# Designing a minibinder against a bacterial TIR domain

The target is a bacterial Toll/interleukin-1 receptor (TIR) domain-containing protein, possibly represented here by a single domain.

Target sequence: MKVFISHAHQDETLARKVAAVLEADGLDVWDGSEIVPGENWAEKISQALKESEAMVVLLTPDALSNNWVRREIEYALSNKAYSKRLIPVLVGLPEDIPAENIPWILRHMKMINLPQHGMIEEEIQQIAEALKEVA

The starting design is a helical minibinder of 74 residues: GPEEEREERELLEFVRILARAYGRDPEEAERLAREILRRFGLTPEQMFEAILEYRDEYDLDFEEIMEEVIKRFQ

Backbone model:
């Protein structure tokens, strides 16, 4: 299973931690860390989206205001390959991300909550378990 | 109310995006979705769940998905 981690650039350290836990569990993960300076990152993102069949979306305030994260979510919602394998992950406290700021369609899905100050490997493992249940 | 109107707009945007992914006219798809919602009195959530079920469980094109949604609620 190839997993796309959708995240805002500002959250790349968190995305790498999530990717490392998922990779240790045997998943093939794309989180954007492969893009080098000078590459067409839009083209690389598009290729990774076409190659992936599951998405983990790190919903931070930065991600919710990011046009590229929104486009990635829309791609996953409309592509049968991602069908039941879109896992929204709410990062932080609920008061930091009001429910009205989360697209209704994502709130309809089973979301995972990761408290930002408690992001240890065990808590991130919930994402891997969710992906295995939908595979 | 205003929340239900927002949910309807988000559903219709999803329908447009889905139609485009299947190579269909997004404006025509939106018009069809509005008609289905009104004719059968569906909530946006009911229609969204039905569309996903038929897309996910069967190998259907866009028109077939929408036909199955109609049949389900007739």
């Amino acid at each position: 299973m190839k997993v796309f981690i959708s995240h805002a650039h500002q959250d790349e350290t968190l995305a790498r931690k999530v990717a490392a836990v998922l990779e240790a569990d045997g998943l093939d993960v794309w989180d954007g860390s492969e893009i080098v300076p000078g590459e067409n990152w839009a083209e690389k993102i598009s290729q990774a989206l076409k190659e992936s069949e599951a998405m983990v979306v790190l919903l931070t305030p930065d991600a919710l205001s990011n046009n590229w994260v929104r486009r990635e979510i829309e791609y996953a919602l409309s592509n049968k390959a991602y069908s039941k394998r879109l896992i929204p992950v709410l990062v932080g406290l609920p008061e930091d991300i009001p429910a009205e700021n989360i697209p209704w369609i994502l709130r309809h899905m089973k979301m995972i909550n990761l408290p930002q100050h408690g992001m240890i490997e065990e808590e991130i493992q919930q994402i891997a378990e969710a992906l295995k249940e939908v595979a | 109310g205003p929340e239900e109107e927002r949910e309807e707009r988000e559903l219709l945007e999803f329908v447009r995006i889905l139609a485009r992914a299947y190579g269909r006219d997004p404006e025509e798809a939106e018009r069809l979705a509005r008609e289905i919602l009104r004719r059968f009195g569906l909530t946006p959530e009911q229609m969204f769940e039905a569309i996903l079920e038929y897309r996910d469980e069967y190998d259907l094109d866009f028109e077939e998905i929408m036909e199955e949604v109609i049949k389900r609620f007739q």

The target's site includes E74, L77, S78, K80, E100, W104, I105, R107 and H108 in helices, and N79, S83, K84, P103 and M109 in loops. All structures and binding outcomes here are computed predictions, not laboratory measurements.

Each round changes the binder and compares the result with the parent sequence, the best design up to that point.

## Round 1

Problem: What does E10A, in the binder's first helix, do?

Solution: The modelled interface deteriorates. E10 rests against target W104 and hydrogen-bonds to its backbone, a bond that alanine's methyl group cannot make. The variant has no reliable pose, so that explanation is an inference. The parent sequence stays.

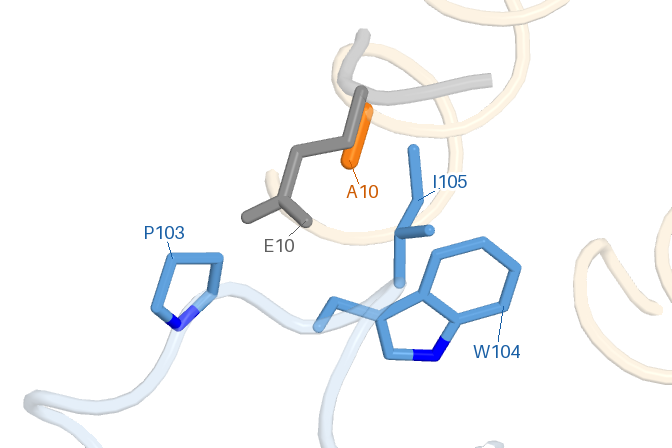
E10A near target P103, W104 and I105, with the old side chain gray, the new one orange and target residues blue. In every panel, a dashed line is a polar contact in that particular model; the text counts only contacts that most of the models share.

## Round 2

Problem: How does E7D, one turn earlier in that helix, fare?

Solution: It is predicted to be neutral and is not kept. E7 lies against target W104, and aspartate offers the same charge with less reach. The variant's placement is uncertain, so whether that contact survives is unknown.

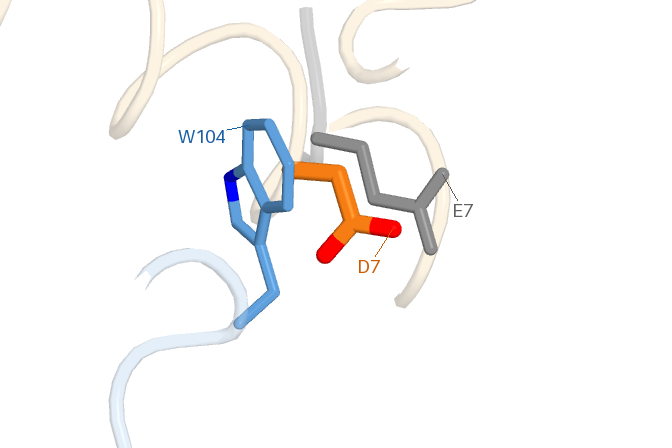
E7D beside target W104.

## Round 3

Problem: What follows from R55P in the third helix?

Solution: Computed binding goes down, and the change is dropped. R55 hydrogen-bonds to the backbone of target L77, leans on target K80 and bonds to K80 through its own backbone. Proline lacks arginine's reach and donor groups and can distort a helix. Either could matter, but no dependable pose emerges.

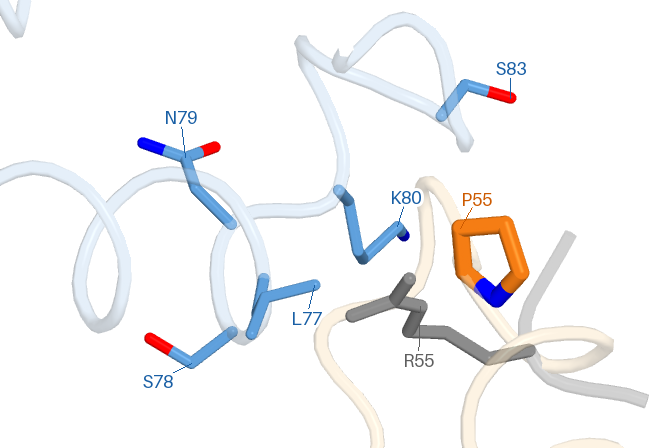
R55P near target L77, S78, N79, K80 and S83.

## Round 4

Problem: How does E10K+F48Y, spanning the first and third helices, compare?

Solution: The variant is a poorer predicted binder and is set aside. Lysine reverses the charge of E10, which bonds to the backbone of target W104. Tyrosine adds a polar hydroxyl where F48 meets target W104 and I105. With an uncertain pose and simultaneous changes, neither can be singled out.

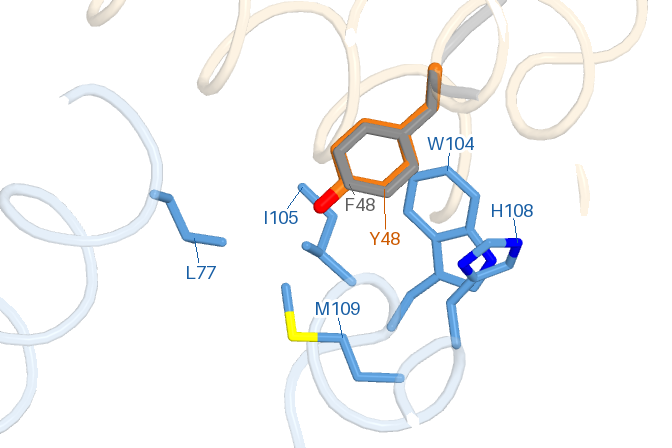
F48Y near target L77, W104, I105, H108 and M109, with the variant laid onto the earlier design's pose.

## Round 5

Problem: What happens with E7K in the first helix?

Solution: The modelled interface improves, and E7K is carried forward. K7 keeps glutamate's contact with target W104 and adds a hydrogen bond to it from the binder's backbone. Lysine's long hydrocarbon stem plausibly suits the indole ring. The gain comes despite losing binder E3's salt bridge to target R107 and binder E45's hydrogen bond to target H108.

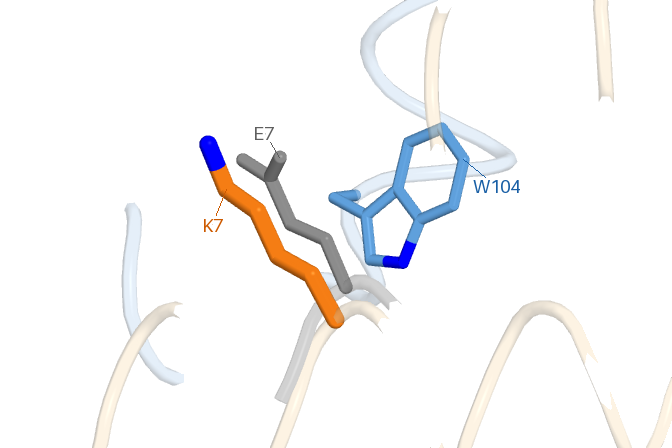
E7K beside target W104.

## Round 6

Problem: What is the effect of E10R in the first helix?

Solution: Computed binding goes down sharply, so E10 stays. In this parent sequence, E10 touches target P103 and W104 and hydrogen-bonds to both the backbone and side chain of W104. Arginine is a bulky donor, probably unable to replace a carboxylate that accepts those bonds. The variant cannot be placed with confidence.

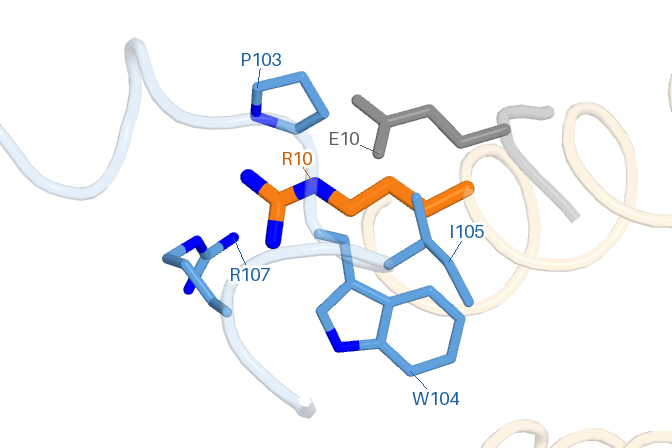
E10R near target P103, W104, I105 and R107.

## Round 7

Problem: How does R55P in the third helix fare with K7 present?

Solution: It is predicted to be strongly deleterious and is not adopted. R55 still bonds to target L77 and K80 in the parent sequence, while the proline variant again lacks a trustworthy pose. K7, at the other side of the site, does not appear to compensate.

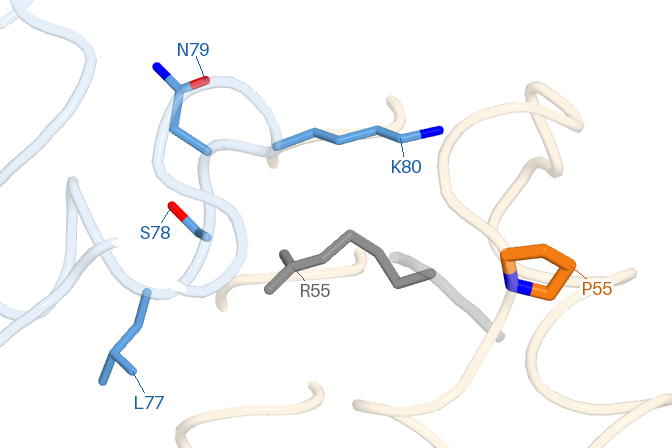
R55P near target L77, S78, N79 and K80, with the variant laid onto the earlier design's pose.

## Round 8

Problem: What does E13H in the first helix do?

Solution: It gives a better predicted binder and joins the parent sequence. E13 holds a negative charge close to target E74, whereas H13 rests against E74 and hydrogen-bonds to it. Replacing a likely repulsion with a favorable pairing is a reasonable explanation.

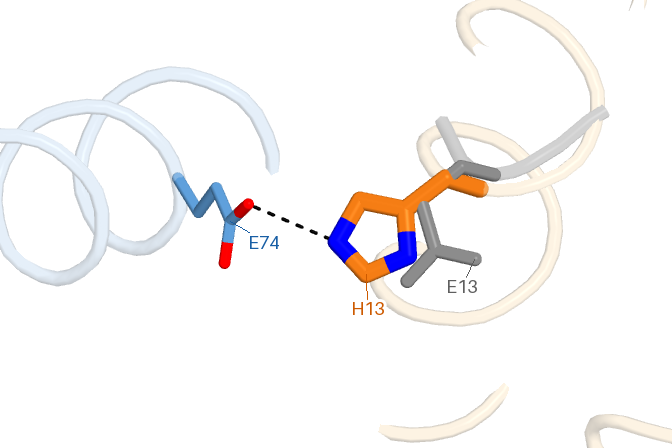
E13H beside target E74.

## Round 9

Problem: What comes of I17F+D59A, in the first helix and the loop after the third?

Solution: The modelled interface deteriorates greatly, and both changes are discarded. I17 fits against target E74 and S78, where a phenyl ring may be too large. D59 only grazes target K80, though alanine removes a complementary charge. The pose is unreliable, and neither change is tested alone.

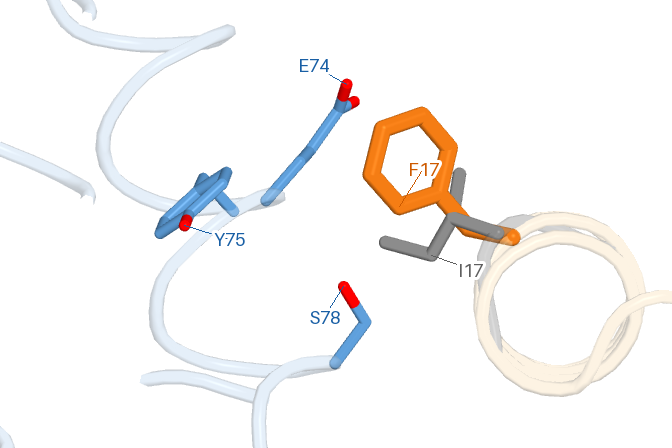
I17F near target E74, Y75 and S78.

## Round 10

Problem: How does R6E+R55E, in the first and third helices, turn out?

Solution: This is a far poorer predicted binder and is not kept. R6 has only marginal contact with target E100, but glutamate there could repel it. Glutamate at 55 cannot donate arginine's hydrogen bond to the backbone of target L77. No convincing pose is found, and the effects cannot be separated.

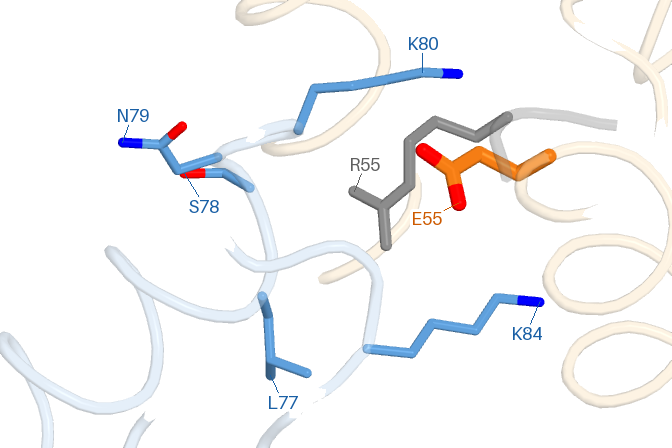
R55E near target L77, S78, N79, K80 and K84.

## Round 11

Problem: What results from E10D+D56Q, also in the first and third helices?

Solution: Computed binding goes down steeply, leaving the parent sequence in place. Aspartate keeps E10's charge but may be too short for its hydrogen bonds to target W104. Glutamine lengthens and neutralizes D56, which bonds to target S83. The variant's position is unresolved, and either change could be responsible.

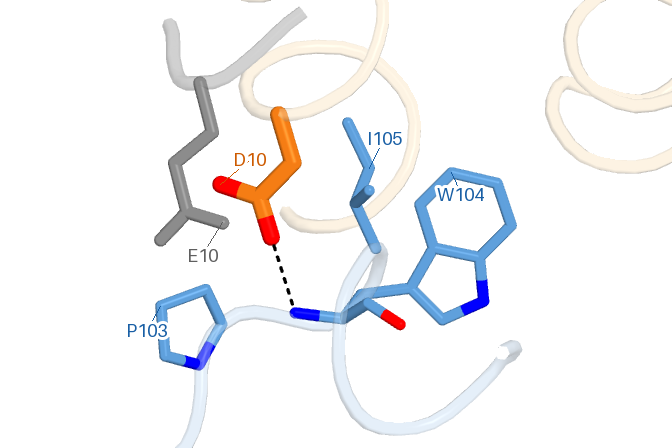
E10D near target P103, W104 and I105.

## Round 12

Problem: What does Y58Q, in the loop after the third helix, do?

Solution: It is predicted to be deleterious, so Y58 remains. Either residue bonds to target K80 through the binder's backbone. Nearby, binder R55 stops resting against K80 and gains a bond to the backbone of target S83. The tyrosine ring may help position this region, but the contacts do not settle the cause.

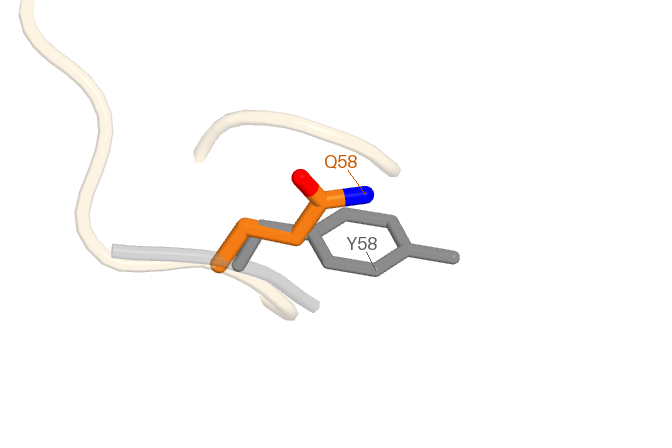
Y58Q, with no target residue close enough to be drawn.

## Round 13

Problem: How does E49D in the third helix fare?

Solution: The change is predicted to be beneficial and is retained. Both acids touch target H108 and hydrogen-bond to it, and binder R55 gains a bond to the backbone of target S83. The shorter aspartate may hold H108 with less flexibility, although such similar contacts leave the gain largely unexplained.

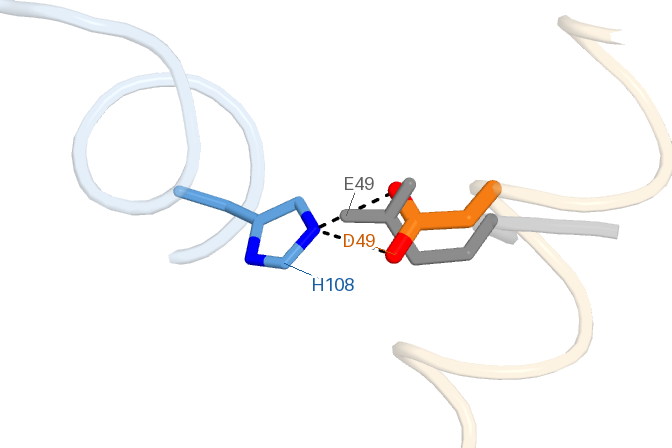
E49D beside target H108.

## Round 14

Problem: What is the effect of E27D in the second helix?

Solution: Computed binding is essentially unchanged, and E27 stays. Neither acid makes lasting contact with the target. A hydrogen bond from the backbone of binder R55 to target K80 reappears, without an evident benefit.

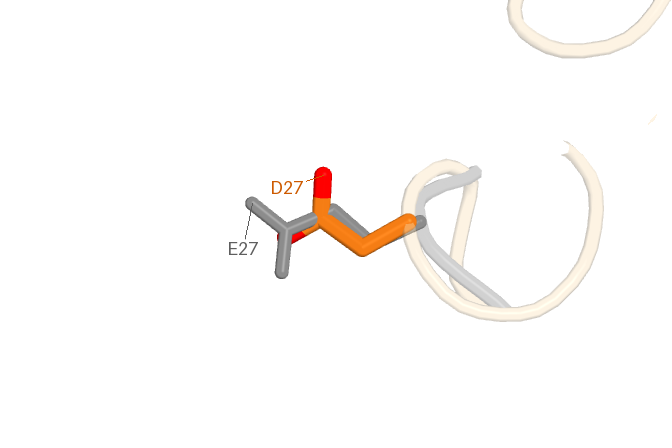
E27D, with no target residue near enough to be shown.

## Round 15

Problem: What happens with R55S in the third helix?

Solution: The modelled interface deteriorates severely, and R55 is kept. Arginine bonds to the backbones of target L77 and S83 and lies along K80, while serine merely brushes K80 and S83. Binder D56 gains a salt bridge to target K84, and binder R6 loses its bond to the backbone of target E100. Serine suits a helix better than proline, so this result suggests that arginine's side chain itself matters.

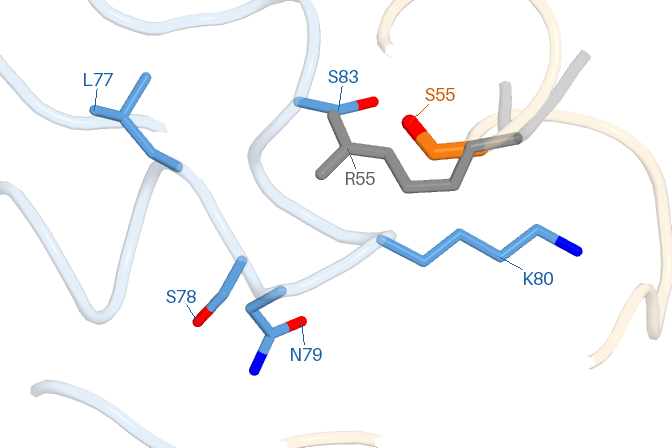
R55S near target L77, S78, N79, K80 and S83.

## Round 16

Problem: How does K7N in the first helix compare?

Solution: Computed binding goes down, so lysine stays. N7 still touches target W104, but its backbone no longer bonds to it, and binder R6 loses its bond to the backbone of target E100. Lysine's length and positive charge together may seat this helix better than asparagine or either acid does.

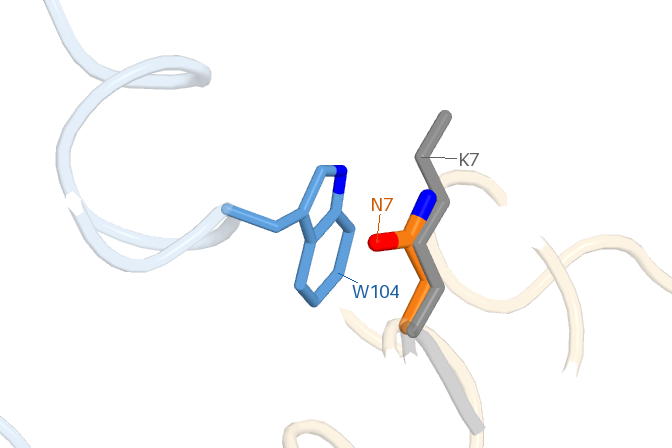
K7N beside target W104.

## Round 17

Problem: What does L52M+Y54I, both in the third helix, do?

Solution: The result is a better predicted binder, and both changes are carried forward. Flexible M52 just reaches target L77, which L52 does not steadily touch. Neither residue at 54 has a stable target contact. Binder R55 regains its backbone bond to target K80, while binder D59 loses a salt bridge to K80. These shifts do not clearly explain the gain, and neither change can take sole credit.

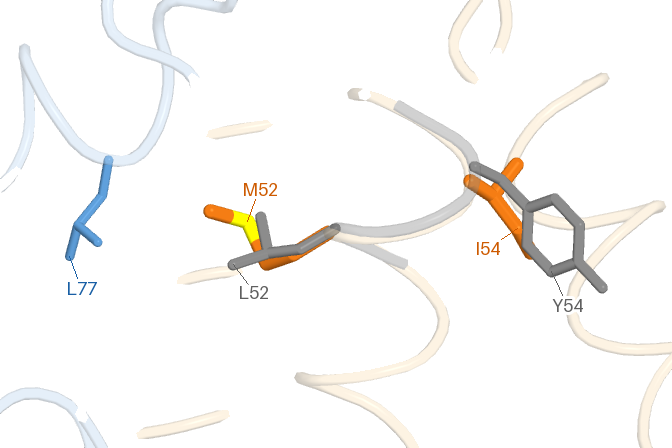
L52M+Y54I, with target L77 drawn.

## Round 18

Problem: What follows from L11F in the first helix?

Solution: It is predicted to be neutral and is not taken up. L11 only skims target W104, while F11 sits more fully against it. The added contact brings no apparent advantage.

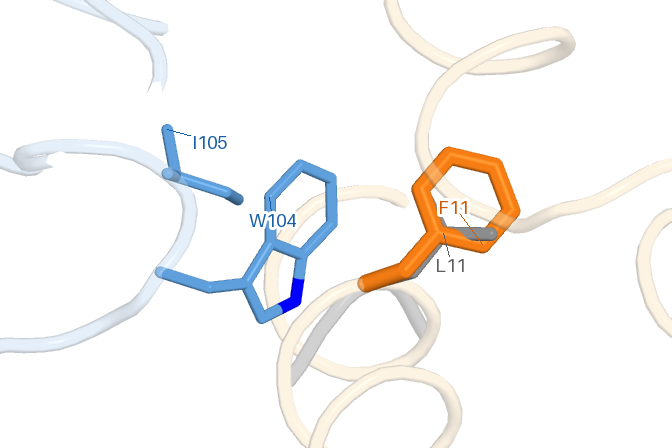
L11F near target W104 and I105.

## The final design

The best design carries E7K+E13H+E49D+L52M+Y54I. It is a far better predicted binder than the start, and its interface is modelled with confidence.

Final sequence: GPEEERKERELLHFVRILARAYGRDPEEAERLAREILRRFGLTPEQMFDAIMEIRDEYDLDFEEIMEEVIKRFQ

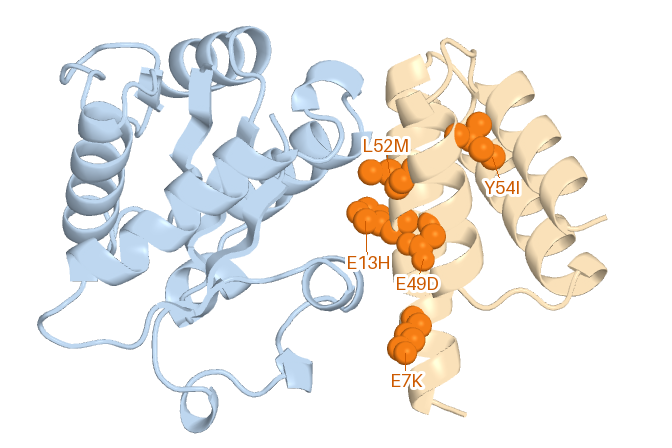
The whole final complex, with the target pale blue, the binder pale orange and side chains that differ from the start as orange spheres.

## What the target wants from a binder

The predictions favor surrounding target W104, with lysine at binder position 7 and glutamate at 10 to accept its hydrogen bonds. Binder F14, P44 and F48 supply nonpolar surface around target L77, W104 and I105, while I17 and L18 meet target E74 and S78. These nonpolar roles rest on modelled contacts, since none of those residues is changed alone.

Among the polar contacts, the predictions favor histidine over glutamate at 13, facing target E74, and aspartate over glutamate at 49, facing target H108. Position 55 calls for arginine, which reaches the backbone of target L77 and lies along K80. Tyrosine is preferred to glutamine at 58, and M52 and I54 are supported only as a pair.

The clearest things to avoid are replacing E10 or R55 and putting an acid opposite target E74. Extra contact alone, as with F11, need not raise predicted binding.